Scientist: The target is a ClbS/DfsB family four-helix bundle protein from Chloroflexota: MTKESLLQTLQAERVAWDRLLTEVGEARMGLPVLADGWSVADVIAHVSWYEREATGILRERALRGSPWWALPHAQRNAHIHAQNQGRALAEILMEAEVAYAALLAALEAVTDDDLMDATRFAEMPASWQPWQVVAENSYEHYRQHAQEIRAHLL

The starting design is an 87-residue minibinder: MERLLEYVEEFKERLREFVSLPDVGKEDVAEVLKEWPELEKELEKFSEKSGINVIAFLYKMVKFVRNGGKVEKAIEFLRQFAEAASQ

Computed backbone of the complex, before any changes:
Amino acid sequence: MTKESLLQTLQAERVAWDRLLTEVGEARMGLPVLADGWSVADVIAHVSWYEREATGILRERALRGSPWWALPHAQRNAHIHAQNQGRALAEILMEAEVAYAALLAALEAVTDDDLMDATRFAEMPASWQPWQVVAENSYEHYRQHAQEIRAHLL
Amino acid sequence: MERLLEYVEEFKERLREFVSLPDVGKEDVAEVLKEWPELEKELEKFSEKSGINVIAFLYKMVKFVRNGGKVEKAIEFLRQFAEAASQ
């Protein structure tokens, strides 16, 4: 994977994600109609949390982040969900734009070699590839949640 | 970076005036940016490099404030966006 190819994929997947959110429409984003009573707004904030974590990893050159990474996946997502309760939709949407912009900027600042070499990141297992950490915490998340949103709302 | 942040502070006062008007669209946001051609150029370069539509982002800031968001929070988001743009 090259930096250019990763960026192209991320940008294309983000366009698809934004198009889906436009199709949902803001009026329906607060409805608790997804799995476990989540709303589309909850999903948007959840996606932003993972983008910020990926951005932090790239900026710090270290697999360091929230202490919630030590939790089982379901518990981590429950904490993220609880943290986002009571937030206004408009704030969640603005945060989503900022989180994505920060991720793109962080990717611009790293090299092809950085994205292929886990040893350039403190505490990252040597068997990992840093570009996969980015993908799993960004556009693979968009794709996964897009499937759920279409199944329940569209 | 320092120059972009200076423009953010200048834009803050225009944003306050701009948000107080009843019928603001993306075209109105774009027209205000023409008052700062060097800022407009920097944001255009970021848009080309990133694929992010800066005018749409600024318009969403207007909507945020109109829907009850605080102007200071909107400016905080703009500052974070500008920092990302200057990387």

Where do they meet?

Colleague: Mainly along a helical stretch of the target, where nonpolar L93, M94, V98, A101 and L104 lie among acidic E91, E95 and E97. The binder faces it with helices 4 and 5, helped by helix 3 and the following loop. None of these binders has been made or assayed, so all structures and binding effects are predictions.

Scientist: What does K73M do in the binder's helix 5?

Colleague: K73 only grazes the target's E91. The predicted effect is negative, and the variant has no reliable placement on the target. Even a glancing positive charge may be useful beside this acidic patch.

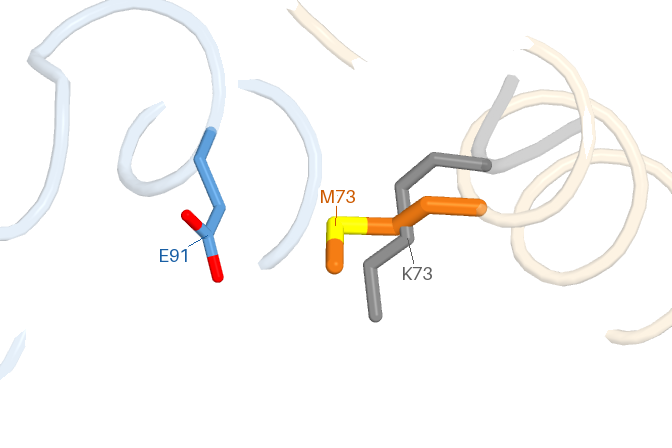
K73M near target E91, with the old side chain gray, the new one orange and target residues blue. Only one of the repeated predictions is pictured each time, with dashes for its possible hydrogen bonds; the text follows the consensus of the predictions, so the two can differ.

Scientist: And F57R with K60R, in helix 4?

Colleague: F57 rests on the target's M94, E97 and V98, while K60 forms a salt bridge with E97. The pair is predicted to be damaging, and its binding geometry is uncertain. I suspect the cost of burying a charge against M94 and V98, though neither mutation is isolated.

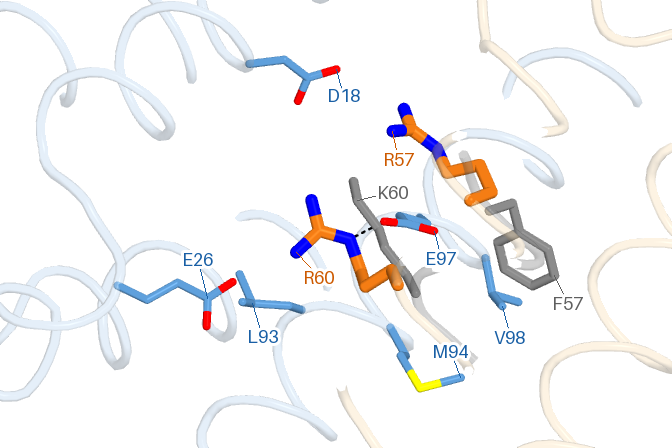
F57R and K60R with target D18, E26, L93, M94, E97 and V98.

Scientist: What about two loop mutations, I52W and Q87W?

Colleague: I52 lies against the target's Y100, A101 and L104, and Q87 against A105. This variant is computed to be unfavorable, with no dependable bound arrangement. One or both tryptophans may be too bulky.

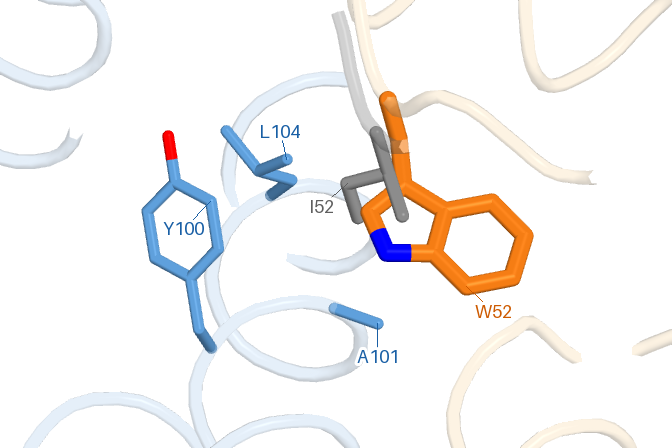
I52W with target Y100, A101 and L104.

Scientist: Suppose helix 4 takes K60M and K63E.

Colleague: These lysines form salt bridges with the target's E97 and E26, respectively. The pair is predicted to be tolerated, with about no change, so the starting design remains the parent. M60 contacts the target's L93 and M94, while E63 finds no lasting partner. New nonpolar contact may offset the lost charge pairs.

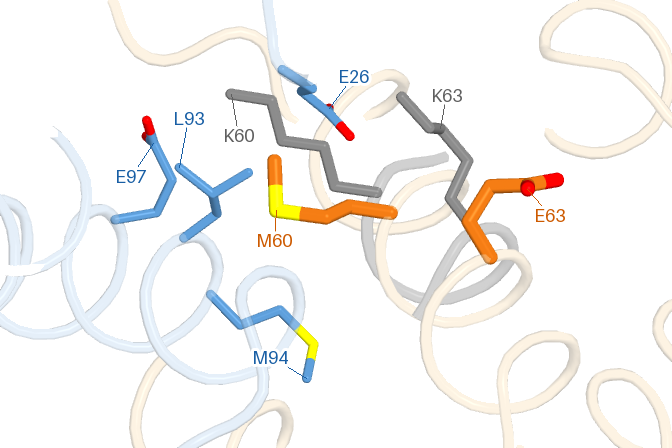
K60M and K63E with target E26, L93, M94 and E97.

Scientist: How about S50T in helix 3 and F77Y in helix 5?

Colleague: S50 has a backbone hydrogen bond with the target's Q11, and F77 covers E91, M94, E95 and V98. The modelled interaction gets much stronger, making this the new parent. T50 meets the target's L104, and Y77 hydrogen bonds to its R87 and E91 while still lying on E91, M94 and E95. Among other shifts, binder K60 trades its salt bridge for contact with target L93. Tyrosine's hydroxyl plausibly adds polar anchoring and threonine's methyl adds packing, but their shares can't be separated.

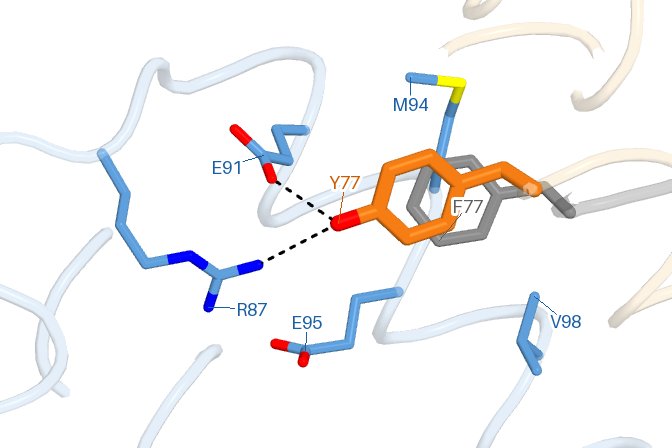
F77Y with target R87, E91, M94, E95 and V98.

Scientist: On that parent, what do K63N and Q80D do?

Colleague: K63 pairs with the target's E26, and Q80, in helix 5, touches V98. The predicted effect is strongly negative, and the binder can't be placed with confidence. Removing a positive charge and adding a negative one probably suits this acidic surface poorly.

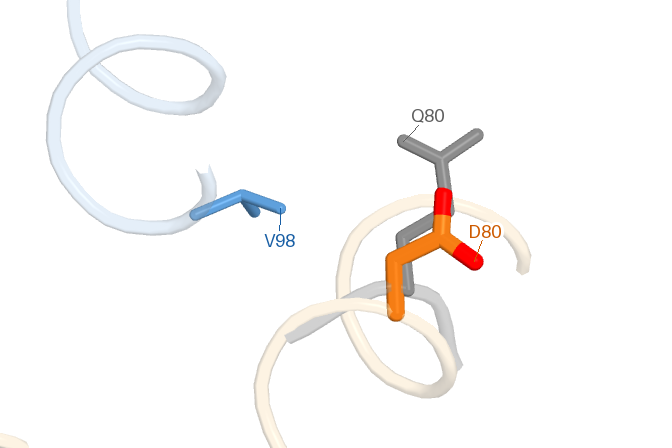
Q80D with target V98.

Scientist: And F64N in helix 4 with F81L in helix 5?

Colleague: F64 sits on the target's A90, E91 and M94, and F81 on E97, V98 and A101. The modelled interaction gets much weaker. N64 retains only M94, and L81 only V98. Reduced nonpolar coverage is a likely cause, though this variant doesn't say which ring matters more.

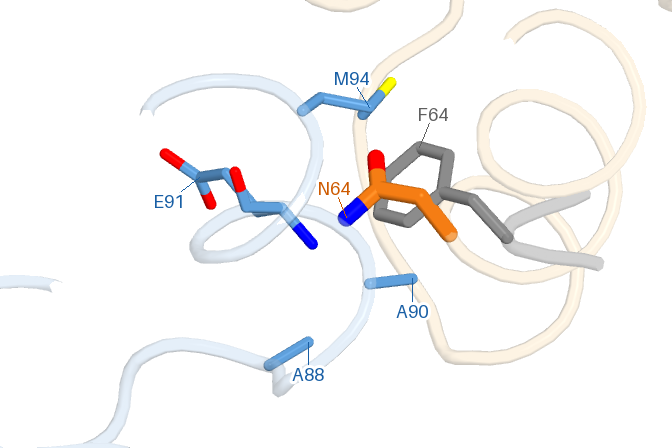
F64N with target A88, A90, E91 and M94.

Scientist: What happens with K60Y?

Colleague: The parent's K60 leans on the target's L93. The mutation is predicted to be very damaging, leaving no trustworthy picture of the complex. A rigid ring may not fit surroundings that accommodate a flexible lysine.

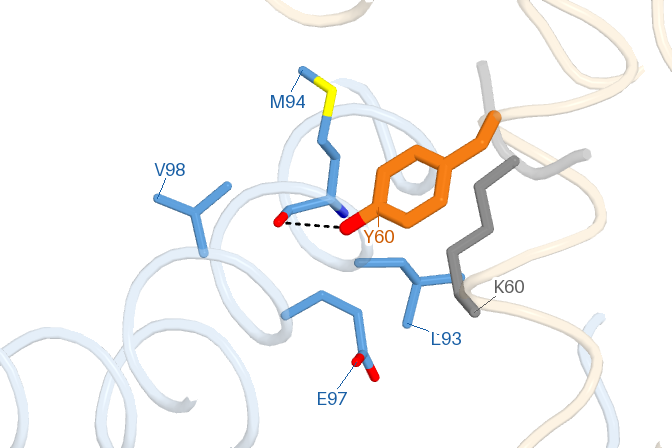
K60Y with target L93, M94, E97 and V98.

Scientist: How do T50N and Q80L fare?

Colleague: T50 contacts the target's L104, and Q80 its V98. The pair is computed to be highly unfavorable, and the new contacts are uncertain. Asparagine may be too polar for L104, or leucine may fit position 80 poorly.

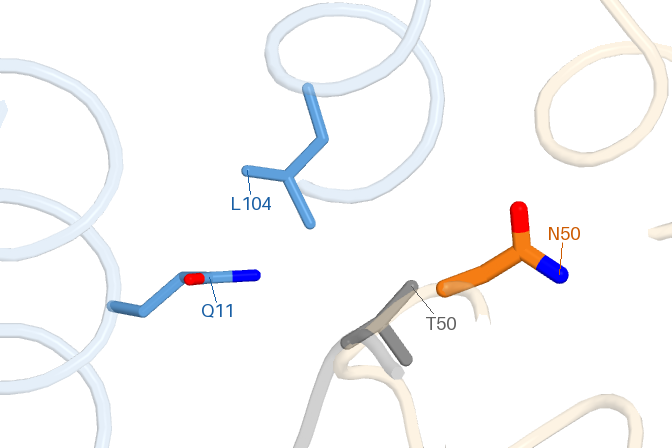
T50N with target Q11 and L104.

Scientist: What if K60Y, M61A and F81L come together?

Colleague: K60 touches the target's L93, its helix 4 neighbor M61 touches M94, and F81 spans E97, V98 and A101. The combination is predicted to be advantageous, and all three mutations pass into the parent. Y60 rests on L93, A61 just brushes M94, and L81 keeps V98. Those contacts don't explain the gain. Since K60Y alone is predicted to be damaging, I infer that a smaller side chain at 61, perhaps helped by 81, lets the tyrosine settle.

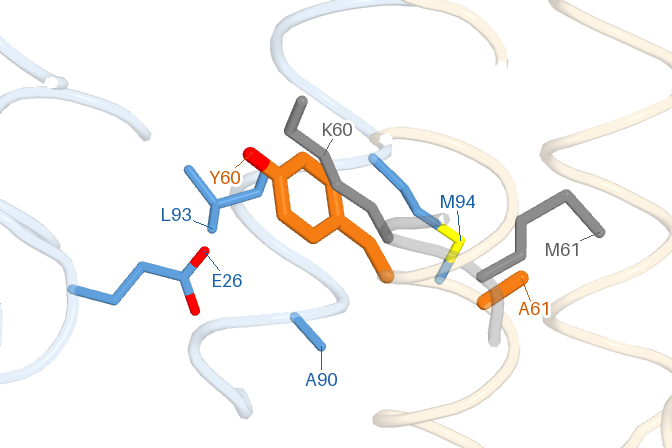
K60Y and M61A with target E26, A90, L93 and M94.

Scientist: From there, what about I52L, K63E and Q87F?

Colleague: I52 now touches the target's Y100 and A101, K63 pairs with E26, and Q87 meets A105. The predicted effect is negative. On the target, L52 adds E97 and F87 adds L104 and E108, while E63 only skims A90. Wider contact may not repay the lost salt bridge, although K63E is tolerated alongside K60M in the starting design, so the other mutations may contribute.

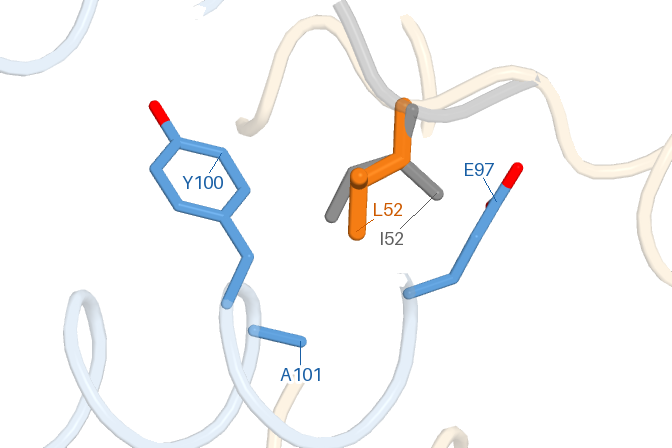
I52L with target E97, Y100 and A101.

Scientist: What does N53D do, in the loop before helix 4?

Colleague: N53 has no persistent contact with the target. The mutation is computed to be favorable and joins the parent. D53 has no such contact either, so the interface offers no explanation. An effect on the loop's shape is one possibility.

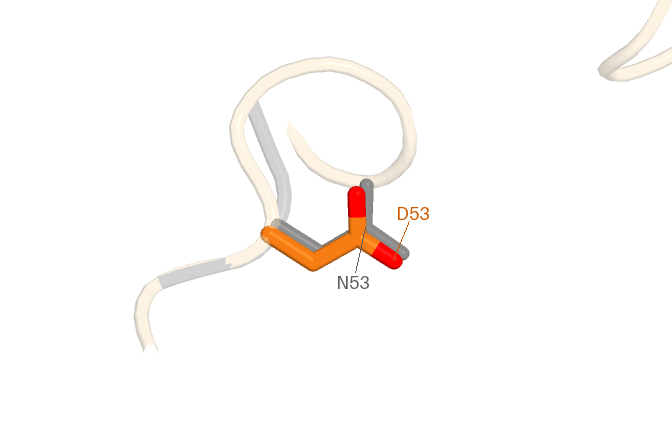
N53D, with no target residue near enough to be drawn.

Scientist: And Y60H, A61L and F64M, all in helix 4?

Colleague: In this parent, Y60 covers the target's L93 and M94, A61 grazes M94, and F64 lies on A88, E91 and M94. The predicted effect is strongly negative, with no well-defined binding mode. Replacing both rings while enlarging residue 61 may upset the fit around M94.

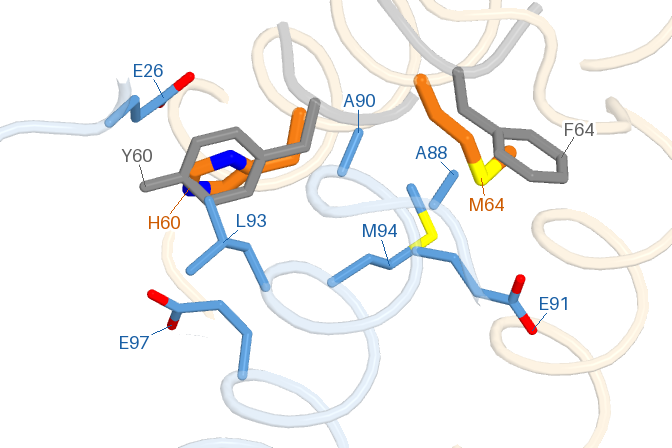
Y60H and F64M with target residues including A88, E91, L93 and M94.

Scientist: What about V32A in helix 2, together with K73T?

Colleague: V32 makes no stable target contact, whereas K73 now forms a salt bridge with the target's E91. The modelled interaction gets weaker. A32 also lacks a partner, and T73 hardly reaches E91. Losing the charge is a plausible cause that fits K73M too, though V32A could affect the binder's own fold.

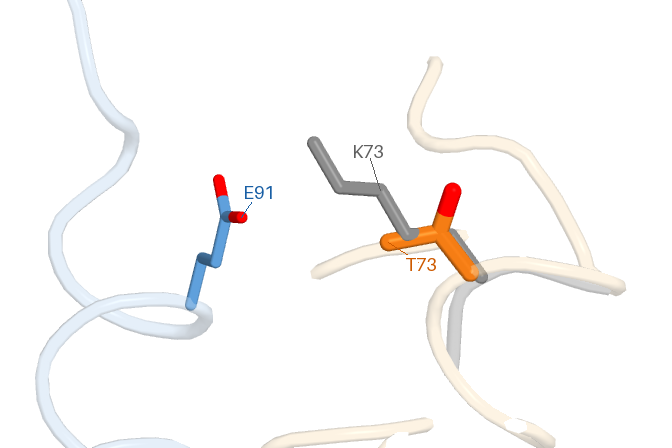
K73T with target E91.

Scientist: How does Y77L compare with the parent?

Colleague: Y77 hydrogen bonds to the target's R87 and E91 and lies across E91, M94 and E95. The mutation is predicted to be very damaging. L77 keeps M94 and E95 but neither hydrogen bond, and the binder also loses contacts with target Q11, Y100 and L104. This single change suggests that the tyrosine helps position the whole interface.

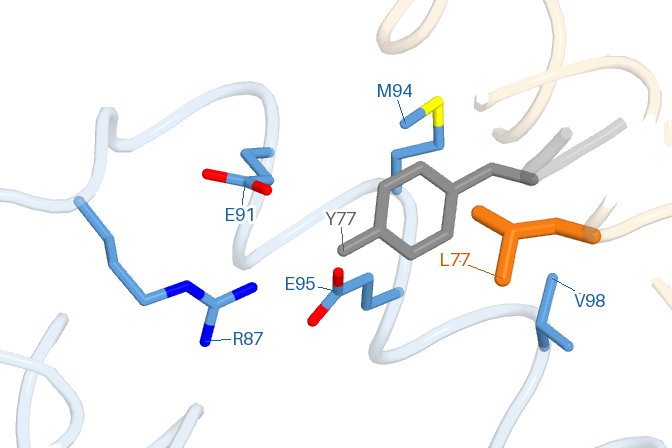
Y77L with target R87, E91, M94, E95 and V98.

Scientist: And F57H with F64E?

Colleague: Both rings touch the target's M94, with F57 also on E97 and V98, and F64 on A88 and E91. The pair is computed to be highly unfavorable, and where the binder sits is unclear. Polar replacements probably cover M94 poorly, and E64 could be repelled by target E91.

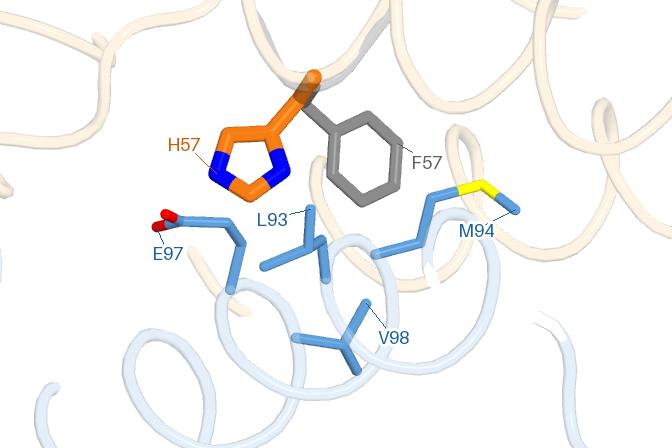
F57H with target L93, M94, E97 and V98, the variant overlaid on the parent's pose.

Scientist: What does I52F do?

Colleague: I52 nestles against the target's Y100 and A101. The modelled interaction gets much weaker. F52 keeps A101 but swaps Y100 for E97, helix 3 loses its contacts with target Q11 and L104, and binder D53 comes close to the like-charged target E97. The larger ring seems to push the binder out of position.

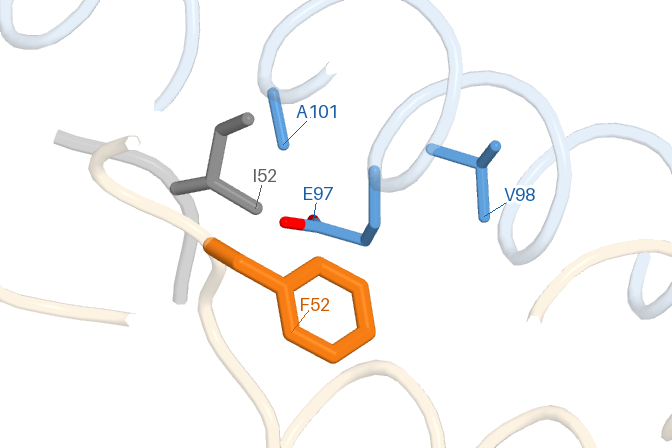
I52F with target E97, V98 and A101, the parent overlaid on the variant's pose.

Scientist: Which design comes out best overall?

Colleague: The parent carrying S50T, N53D, K60Y, M61A, F77Y and F81L, whose modelled interaction is much stronger than the starting design's: MERLLEYVEEFKERLREFVSLPDVGKEDVAEVLKEWPELEKELEKFSEKTGIDVIAFLYYAVKFVRNGGKVEKAIEYLRQLAEAASQ

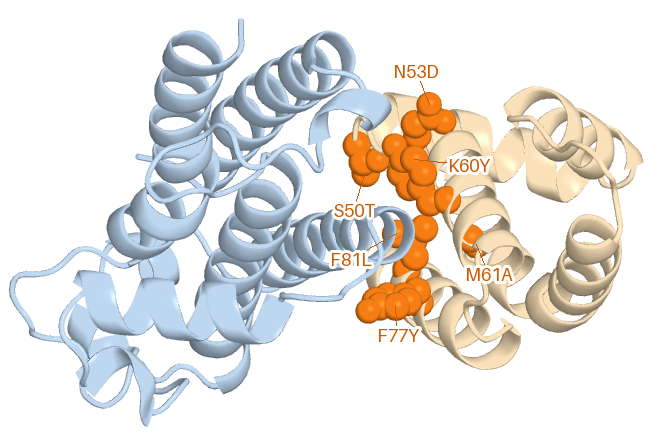
The final complex, with the target pale blue, the binder pale orange and side chains that differ from the start as orange spheres.

Scientist: So what does this target want from a binder?

Colleague: The predictions favor nonpolar coverage of the target's M94 and its neighbors by binder F57, F64 and Y77, with that tyrosine also hydrogen bonding to target R87 and E91. Farther along the site, they favor compact side chains: binder T50 against target L104, and I52 against Y100 and A101. Lysines at binder positions 63 and 73 complement the target's E26 and E91. Binder Y60 is favored in company with A61 and L81, but not alone, and D53 is favored without a steady contact of its own.

They argue against large aromatics at 52, leucine at 77 and removing the charge at 73. With less certainty, because the mutations come in combinations, they also disfavor polar or charged replacements at 57 and 64, and an acidic residue at 80 facing the target's V98.